# What does this face of bL9 ask of a nanobody?

How does a small protein hold on to a surface that offers a little of everything? The target is bL9, a protein of the large ribosomal subunit, here from Brucella melitensis biotype 2. The face in question mixes greasy side chains (L125, M141, L160), acids (E75, E127), and stretches where the backbone itself is exposed, around D70, N73 and A155 to G157. A good binder must bury grease, answer charge and satisfy polar backbone groups, all at once.

The binder is a nanobody, a single antibody domain that mostly touches its target through three loops, CDR1, CDR2 and CDR3. Residues are numbered sequentially along each chain. Everything here, structures and outcomes alike, is calculated by computer; nothing has been measured at the bench.

Target sequence: MEVILLERIGRLGQMGDTVKVKDGYARNFLLPQGKALRANEANKKKFEGQRAQLEAQNLERKNEAQAVADKLNGESFIVVRSAGETGQLYGSVSTRDIAEIITANGFTLHRNQVELNHPIKTIGLHEVSVSLHPEVQVKVMVNIARSTEEAECQAKGEDLTSIEAIYGIEEQPLSEEVFDDEDEAEDQA

Starting binder sequence: QVQLVESGGGLVQAGGSLRLSCAASGSVSNIVLAGWYRQAPGKQREVVATSLGKRTIYYADSVKGRFTISRDNDKNTVDLQMNNLKPEDTADYYCRAYDLISPGRGADYWGQGTQVTVSS

The predicted pose of the binder on its target:
Amino acid sequence: MEVILLERIGRLGQMGDTVKVKDGYARNFLLPQGKALRANEANKKKFEGQRAQLEAQNLERKNEAQAVADKLNGESFIVVRSAGETGQLYGSVSTRDIAEIITANGFTLHRNQVELNHPIKTIGLHEVSVSLHPEVQVKVMVNIARSTEEAECQAKGEDLTSIEAIYGIEEQPLSEEVFDDEDEAEDQA
Amino acid sequence: QVQLVESGGGLVQAGGSLRLSCAASGSVSNIVLAGWYRQAPGKQREVVATSLGKRTIYYADSVKGRFTISRDNDKNTVDLQMNNLKPEDTADYYCRAYDLISPGRGADYWGQGTQVTVSS
Repeated sequence: MEVILLERIGRLGQMGDTVKVKDGYARNFLLPQGKALRANEANKKKFEGQRAQLEAQNLERKNEAQAVADKLNGESFIVVRSAGETGQLYGSVSTRDIAEIITANGFTLHRNQVELNHPIKTIGLHEVSVSLHPEVQVKVMVNIARSTEEAECQAKGEDLTSIEAIYGIEEQPLSEEVFDDEDEAEDQA
Repeated sequence: QVQLVESGGGLVQAGGSLRLSCAASGSVSNIVLAGWYRQAPGKQREVVATSLGKRTIYYADSVKGRFTISRDNDKNTVDLQMNNLKPEDTADYYCRAYDLISPGRGADYWGQGTQVTVSS
């Protein structure tokens, strides 16, 4: 199915692009959420008639996201977790955990805005990308430590040798461990 | 390979000022921590000032209020403005950058150092 995008959508294209997508994606996601129109001559004319308003709405949302980005970009957040002597966490730090700590520090953030390929399983300094808008991304520092005192030492660069040793130990997971859907399920209960 | 080049050191009278500058050459991925460290003769290297990300800055108690660290991520530079210098600030000053190349892997770069001598 060909559709006209009403906003930028990741790798598909920009506002106003005509792209071909699978029918299910269009019918279950793009069209119902108002992110696209079916590509036909009537809708092309409709889009061109709405273009200035859609561009203004996108610019307004982008500017609102940029105002948050100006405050959030480059911030650091301390996360205290239990870990073994090698710095391996007994659990992990997920997108939910990161969104919660950022929200607790005065920003409103949903877990799906946190870009993380897999949960963090070690102490140390971790850079995490946050998407506030399709065109506005920032990076934050997640400082994971066994104590507040250790987090302060990591921020001073006093424990970076320990961080490198921990990274070197955690080179491969055990083969017998099975990850449940590893995924992704945003709300894994 | 990344190289850090310090400049701005020299001889200054007590109460004077110096500005140290550090520029990274080569290809860097993501400098997450940058800072200045110093080592006086016969002493261990100590932290002077660090910047973690853009906004988390630490200063040693001995330099608070006198020294200011600043970063320019576009130019990959980190500078140290040193005001009201004291003879005890005399040391070799080293620039450091910790580049987080990939998850679980970082590279720790140090400059060759620049000498600061504060005469009484």

In the starting model, CDR1 and CDR2 cover much of the site. Binder L33 and L52 lie on target A155, and R55 reaches the acid E75. CDR3 adds Y98, against target L160, and L100, against E127. This starting design is the first template; a mutant replaces it only by ranking better.

## 1. N30H

What if N30, in CDR1, becomes a histidine? N30H is predicted to impair binding, so the template stays. In the template, N30 hydrogen-bonds to target E127. The model finds no dependable pose for the mutant, so its own contacts can't be read. Histidine can also hydrogen-bond, so the likelier problem is its size: a bulky ring may not fit where asparagine does.

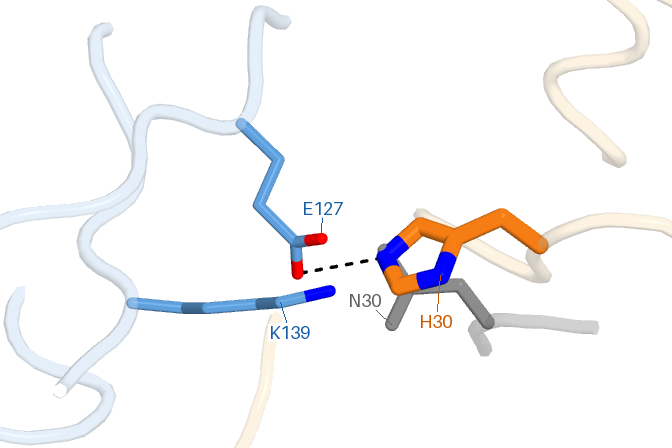
Close-up of N30H, with the old side chain in gray, the new one in orange, and target residues E127 and K139 in blue. In every panel, a dashed line is a polar contact in that particular model; some don't hold up in repeat predictions, and the text doesn't count them.

## 2. T50R and R55K

Two changes in CDR2 now: can T50 grow into an arginine while R55 shrinks to a lysine? The pair ranks worse in the predictions, and the template is kept. T50's side chain hydrogen-bonds to the backbone of target A155 and rests on K156. R55 does more: it bonds to the backbone of D70 and N73, lies along K71 and E75, and forms a salt bridge with E75. No trustworthy pose emerges for the double mutant. Lysine keeps the positive charge but has fewer hydrogen-bonding groups than arginine, which may matter here, though the two mutations can't be separated.

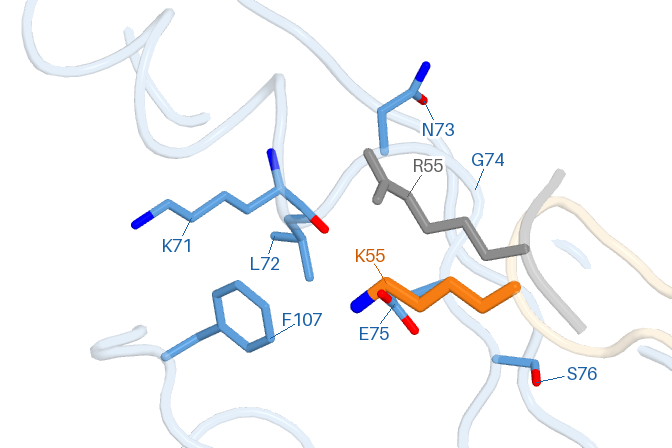
R55K laid onto the earlier design's pose, near target residues K71, N73, G74 and E75.

## 3. L33H and Y98R

Does the site accept more polar side chains at L33, in CDR1, and Y98, in CDR3? Predicted affinity decreases with L33H and Y98R together, and the template holds. L33 sits against target A155 and G157, while Y98 covers L160. The mutant's placement is too uncertain to show what replaces those contacts. A fair inference is that both positions lose greasy surface that matched their neighbors, but the trial doesn't say which loss weighs more.

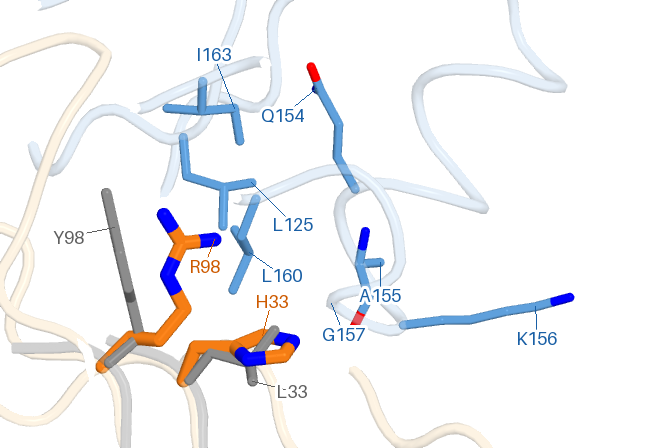
L33H and Y98R laid onto the earlier design's pose, near target residues A155, G157 and L160.

## 4. T50V

Back to T50 in CDR2, alone this time: what if it becomes valine, which has nearly the same size and shape? T50V is predicted to impair binding, and the template remains. Threonine's side chain makes a hydrogen bond to the backbone of target A155, and valine's can't. The variant has no reliable pose, but because this is a single mutation and the size barely changes, the lost hydrogen bond is the natural suspect.

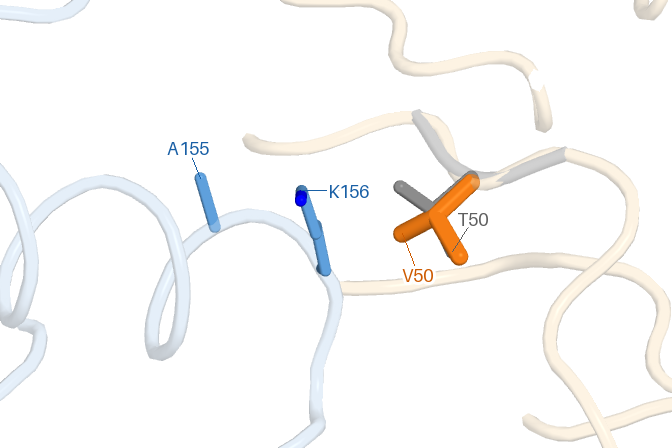
T50V laid onto the earlier design's pose, beside target residues A155 and K156.

## 5. L100K

L100, in CDR3, lies close to an acid on the target. Would a positive lysine do better there? L100K ranks worse by prediction, so the template is unchanged. L100 rests against target E127, and on charge alone lysine looks like a sensible partner. The model can't place the mutant with confidence. Perhaps the attraction doesn't repay the loss of a greasy side chain at this spot.

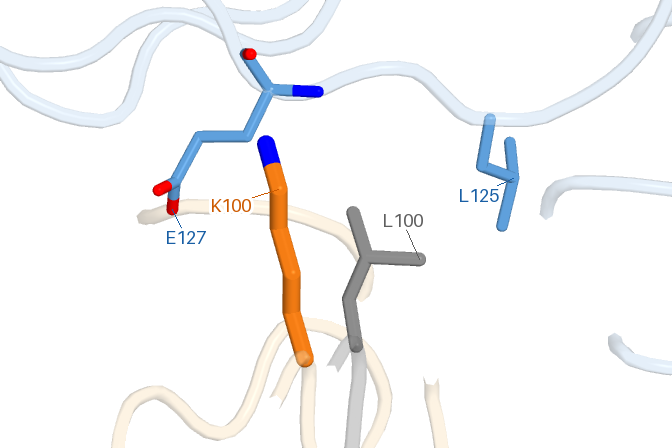
L100K laid onto the earlier design's pose, with target residues L125 and E127.

## 6. K54P and R55G

Can the tip of CDR2 be rebuilt, with K54 turned to proline and R55 to glycine? This pair is predicted to impair binding, and the template stays. K54 pairs with target G74, backbone to backbone, and also touches it. R55 holds the backbone of D70 and N73 and the acid E75. The mutant's pose is unresolved, but glycine has no side chain with which to make R55's contacts, and proline lacks the backbone N–H that other residues have. Either change could be the costly one.

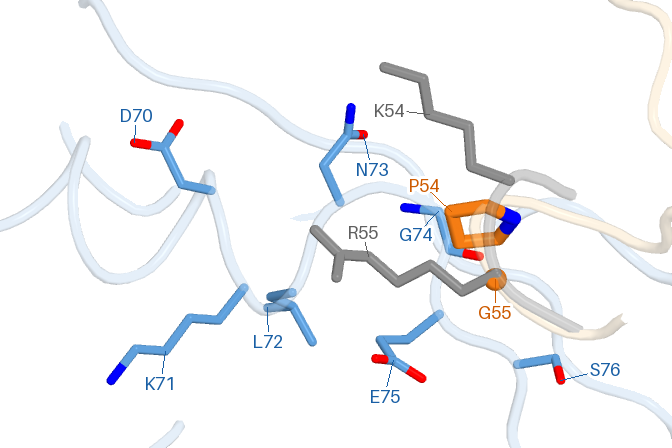
K54P and R55G laid onto the earlier design's pose, near target residues D70, N73, G74 and E75.

## 7. Y58R and Y98N

What do two tyrosines contribute? Y58, in CDR2, becomes arginine, and Y98, in CDR3, becomes asparagine. Predicted affinity decreases, and the template is retained. Y58 lies against target K156, and Y98 against L160. No firm pose is available for the mutant. Arginine would bring a positive charge toward a lysine, and asparagine offers less greasy surface to a leucine; both are plausible costs, and the trial leaves them tangled.

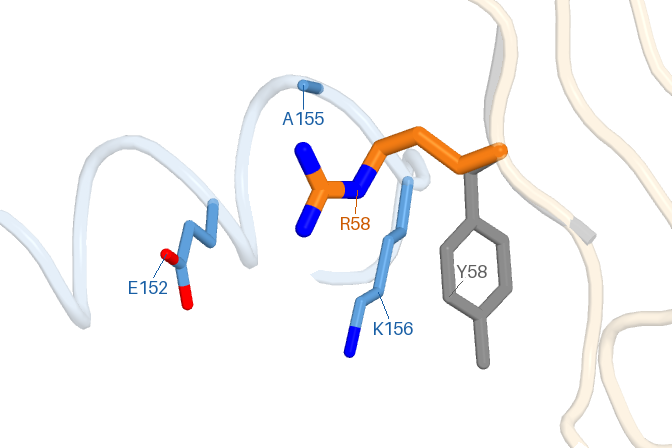
Y58R laid onto the earlier design's pose, near target residues E152, A155 and K156.

## 8. N30S and A107L

N30 returns, this time as the smaller serine, alongside A107L in CDR3. What does the pair do? It is predicted to improve binding, and the double mutant becomes the new template. S30 keeps the hydrogen bond to target E127 that N30 made. Position 107 has no steady target contact before or after. The whole pose shifts, though: Y98 now also covers L125, and the backbone of G104 hydrogen-bonds to H126. Those gains may explain the better rank, but neither mutation can claim them alone.

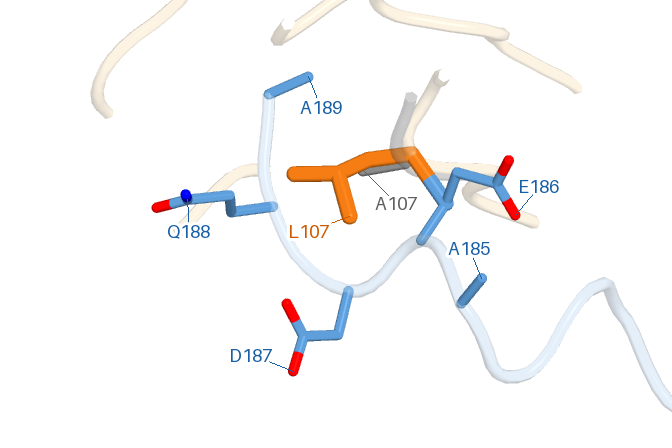
A107L, with the old binder laid onto the new pose, near target residues A185, E186 and D187.

## 9. Y98W and G104D

In CDR3, what if Y98 becomes the larger aromatic tryptophan while G104 becomes aspartate? The pair ranks far worse in the predictions, and the template stands. Y98 now lies across target L125 and L160, and G104 uses its backbone to hydrogen-bond to H126. The model offers no convincing pose for the mutant. Tryptophan is aromatic and greasy too, so a lack of grease isn't the trouble; added bulk, or the new negative charge at 104, might be.

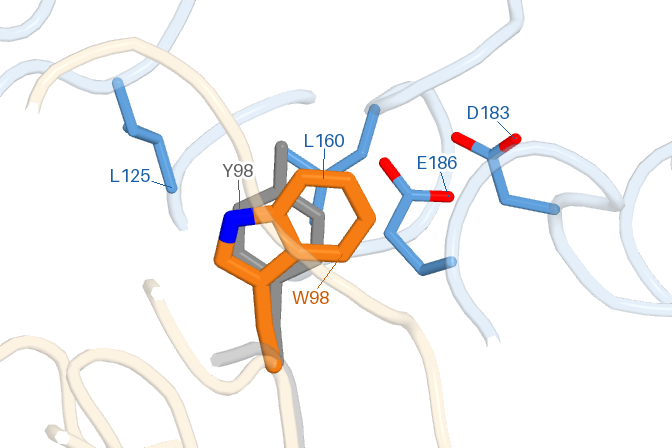
Y98W laid onto the earlier design's pose, near target residues L125, L160, D183 and E186.

## 10. G106K

Is a CDR3 residue without a steady target contact free to change? Take G106K. It is predicted to impair binding severely, so the template is kept. G106 has no lasting contact to lose, and the mutant has no dependable pose, so the contacts don't explain the result. One possibility is that a long, charged side chain disturbs the loop where glycine has none.

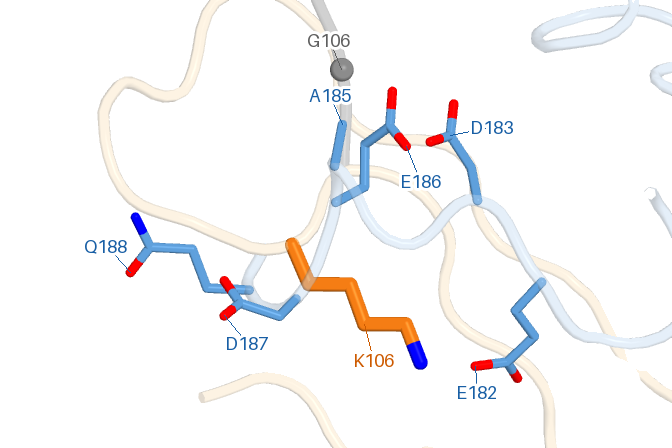
G106K laid onto the earlier design's pose, near target residues E182, D183 and E186.

## 11. G106Q

And if the side chain at 106 is long but neutral, as in G106Q? Predicted affinity decreases again, though less drastically than with lysine, and the template remains. Q106 finds no steady contact of its own. Meanwhile the pose moves, and contacts elsewhere disappear: L33 leaves target G157, L100 leaves E127, and G104's backbone loses its bond to H126. The inference is that a side chain at 106 can cost binding indirectly, by displacing its neighbors.

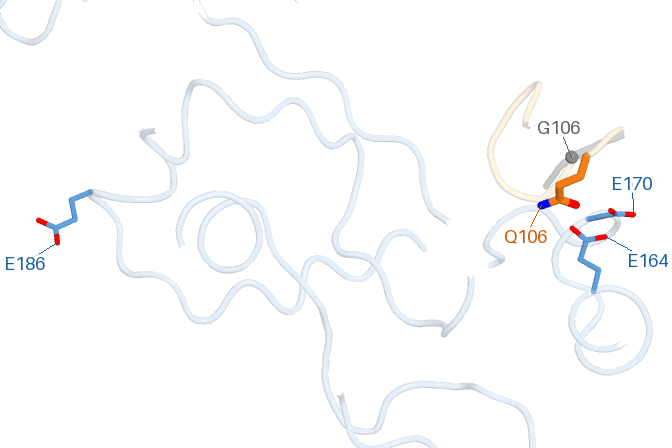
G106Q, with target residues E164, E170 and E186.

## 12. G53L and R55G

Could a greasy side chain next door make up for a missing arginine? In CDR2, G53 becomes leucine and R55 becomes glycine. The pair ranks far worse by prediction, and the template is untouched. G53 only grazes target G74 and M141, whereas R55 holds the backbone of D70 and N73, lies along K71, G74 and E75, and bridges to E75's charge. The mutant's pose can't be trusted. Losing the arginine's charge and hydrogen bonds is a likely cost, but the leucine may do harm as well.

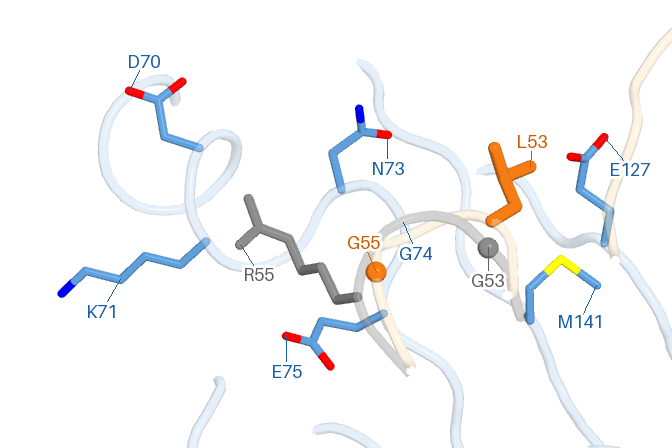
G53L and R55G laid onto the earlier design's pose, near target residues D70, N73, G74, E75 and M141.

## 13. D108S

D108, near the end of CDR3, has no steady target contact. What if it loses its charge and becomes serine? D108S is predicted to improve binding, and it joins the template. In the new pose, S108 hydrogen-bonds to target S162 through both its side chain and its backbone, and pairs backbone to backbone with I163 and A165. The cost is G104's bond to H126. As this is a single mutation, the gain belongs to it, perhaps because a small neutral side chain settles here more easily than a charged one.

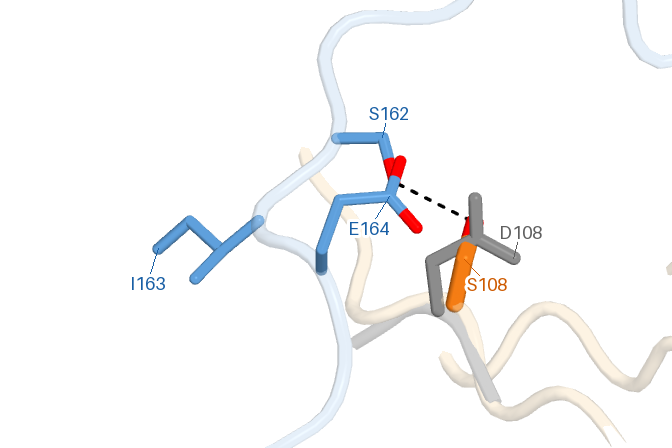
D108S, with the old binder laid onto the new pose, near target residues S162, I163 and E164.

## 14. S30R and L52D

Would charge help at S30, in CDR1, and L52, in CDR2? With S30R and L52D together, predicted affinity decreases sharply, and the template stays. S30 hydrogen-bonds to target E127. L52 lies among S76, L125, M141 and A155. No pose for the mutant is firm enough to interpret. Placing a negative charge in L52's largely greasy surroundings is probably costly, though the large arginine at 30 could contribute too.

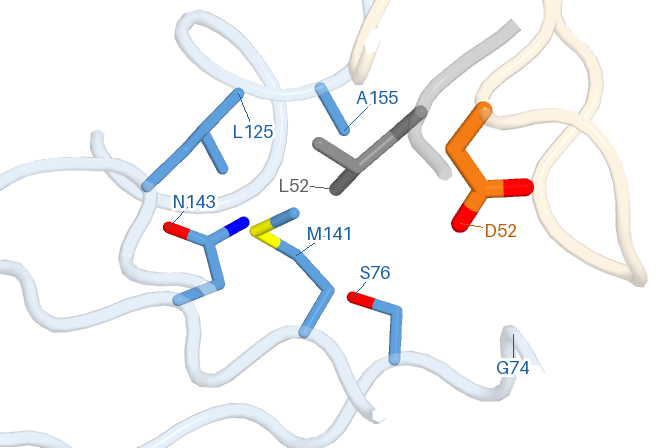
L52D, near target residues S76, L125, M141 and A155.

## 15. T56S and G104S

Two small changes: T56 in CDR2 and G104 in CDR3 both become serine. What follows? The pair is predicted to impair binding, and the template holds. Yet S104 gains contacts, hydrogen-bonding to target H126 and lying against it, and binder P103 pairs with the backbone of E127. On the other side of the ledger, position 56 loses its hydrogen bond to S76, V32 leaves L125, R55 leaves G74, and Y98 gives up its bond to the backbone of T161. The new contacts apparently don't repay the old ones.

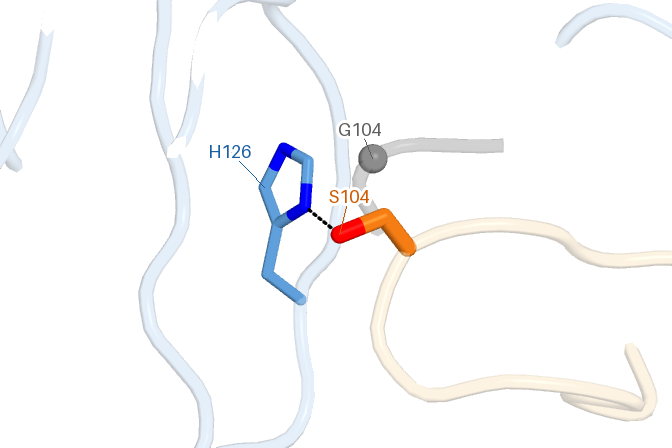
G104S, with the old binder laid onto the new pose, beside target residue H126.

## 16. L33Y and R55E

What if L33 in CDR1 becomes tyrosine and R55 in CDR2 has its charge reversed to glutamate? The pair ranks far worse in the predictions, and the template is kept. L33 touches target L125, A155 and G157. R55 bonds to the backbone of D70, N73 and G74 and forms a salt bridge with E75. The mutant's pose is unreliable, but glutamate facing E75 sets like charge against like, a probable source of trouble. Tyrosine's share stays unknown.

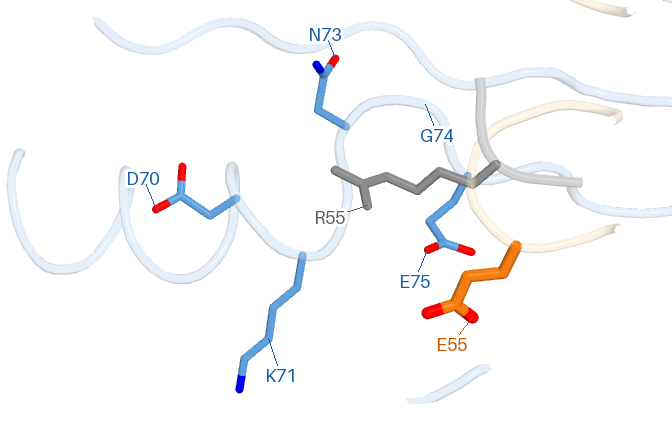
R55E, near target residues D70, K71, N73, G74 and E75.

## 17. K54G and D99Q

Can K54, in CDR2, lose its side chain while D99, in CDR3, trades its charge for a neutral amide? K54G and D99Q together are predicted to improve binding, and they enter the template. The contacts don't explain why. G54 only brushes target G74, losing the backbone pairing K54 had, and position 99 has no steady contact before or after. With the shift in pose, S30 loses its bond to E127, L33 leaves G157, and R55 gives up its salt bridge with E75. The gain belongs to the pair, with its cause open.

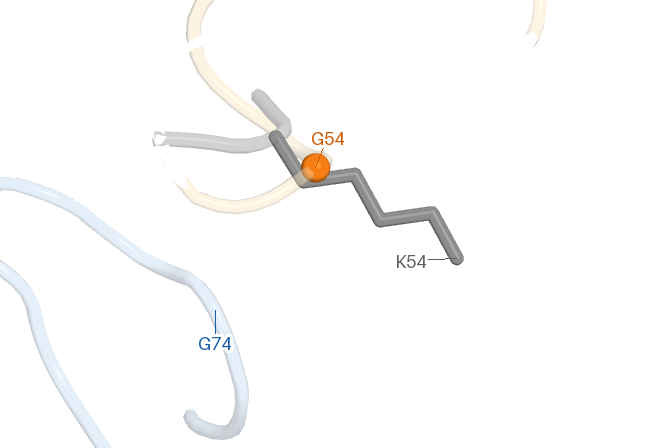
K54G, beside target residue G74.

## What does this target want from a binder?

The last template is also the best design overall, and it ranks far better than the start in the predictions. It carries N30S, K54G, D99Q, A107L and D108S.

Final binder sequence: QVQLVESGGGLVQAGGSLRLSCAASGSVSSIVLAGWYRQAPGKQREVVATSLGGRTIYYADSVKGRFTISRDNDKNTVDLQMNNLKPEDTADYYCRAYQLISPGRGLSYWGQGTQVTVSS

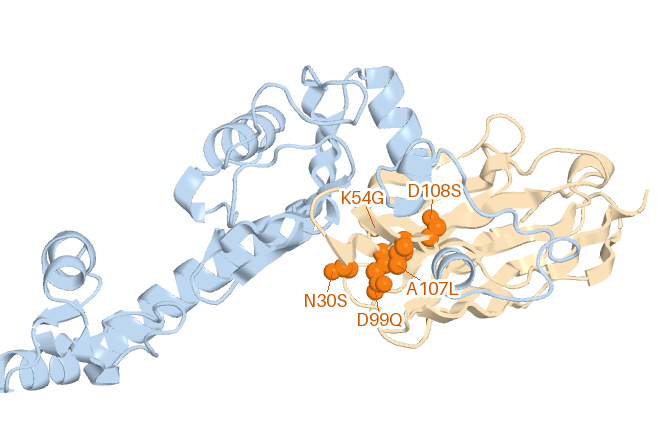
The whole final complex, with the target in pale blue, the binder in pale orange, and the side chains that differ from the start as orange spheres.

Its modelled interface is only moderately certain, but which positions carry it? In the middle, V32, L33 and L52 cover target M141, L125 and A155, and the predictions favor keeping L33 and L52 greasy, though both were changed only alongside other residues. T50 should keep a small side chain that can hydrogen-bond to the backbone of A155; valine alone ranks worse. R55 still holds the backbone of D70 and N73 and lies along E75, even without the salt bridge. Lysine, glycine and glutamate all rank worse there, always in company, so arginine is the cautious choice.

In CDR3, Y98 suits L125 and L160; arginine, asparagine and tryptophan all fall short, again never tested alone. L100 is better left greasy, despite the acid beside it. G106 is best left as glycine, since both side chains tried there rank worse. At 108, serine is favored over aspartate, although its bonds to S162 no longer stand out in the final model. At 30, serine is compatible with a better rank, while histidine alone is not.

What should a designer avoid? The predictions warn against trading grease for charge at the center, against giving up R55, and against assuming that a residue without contacts is free to change.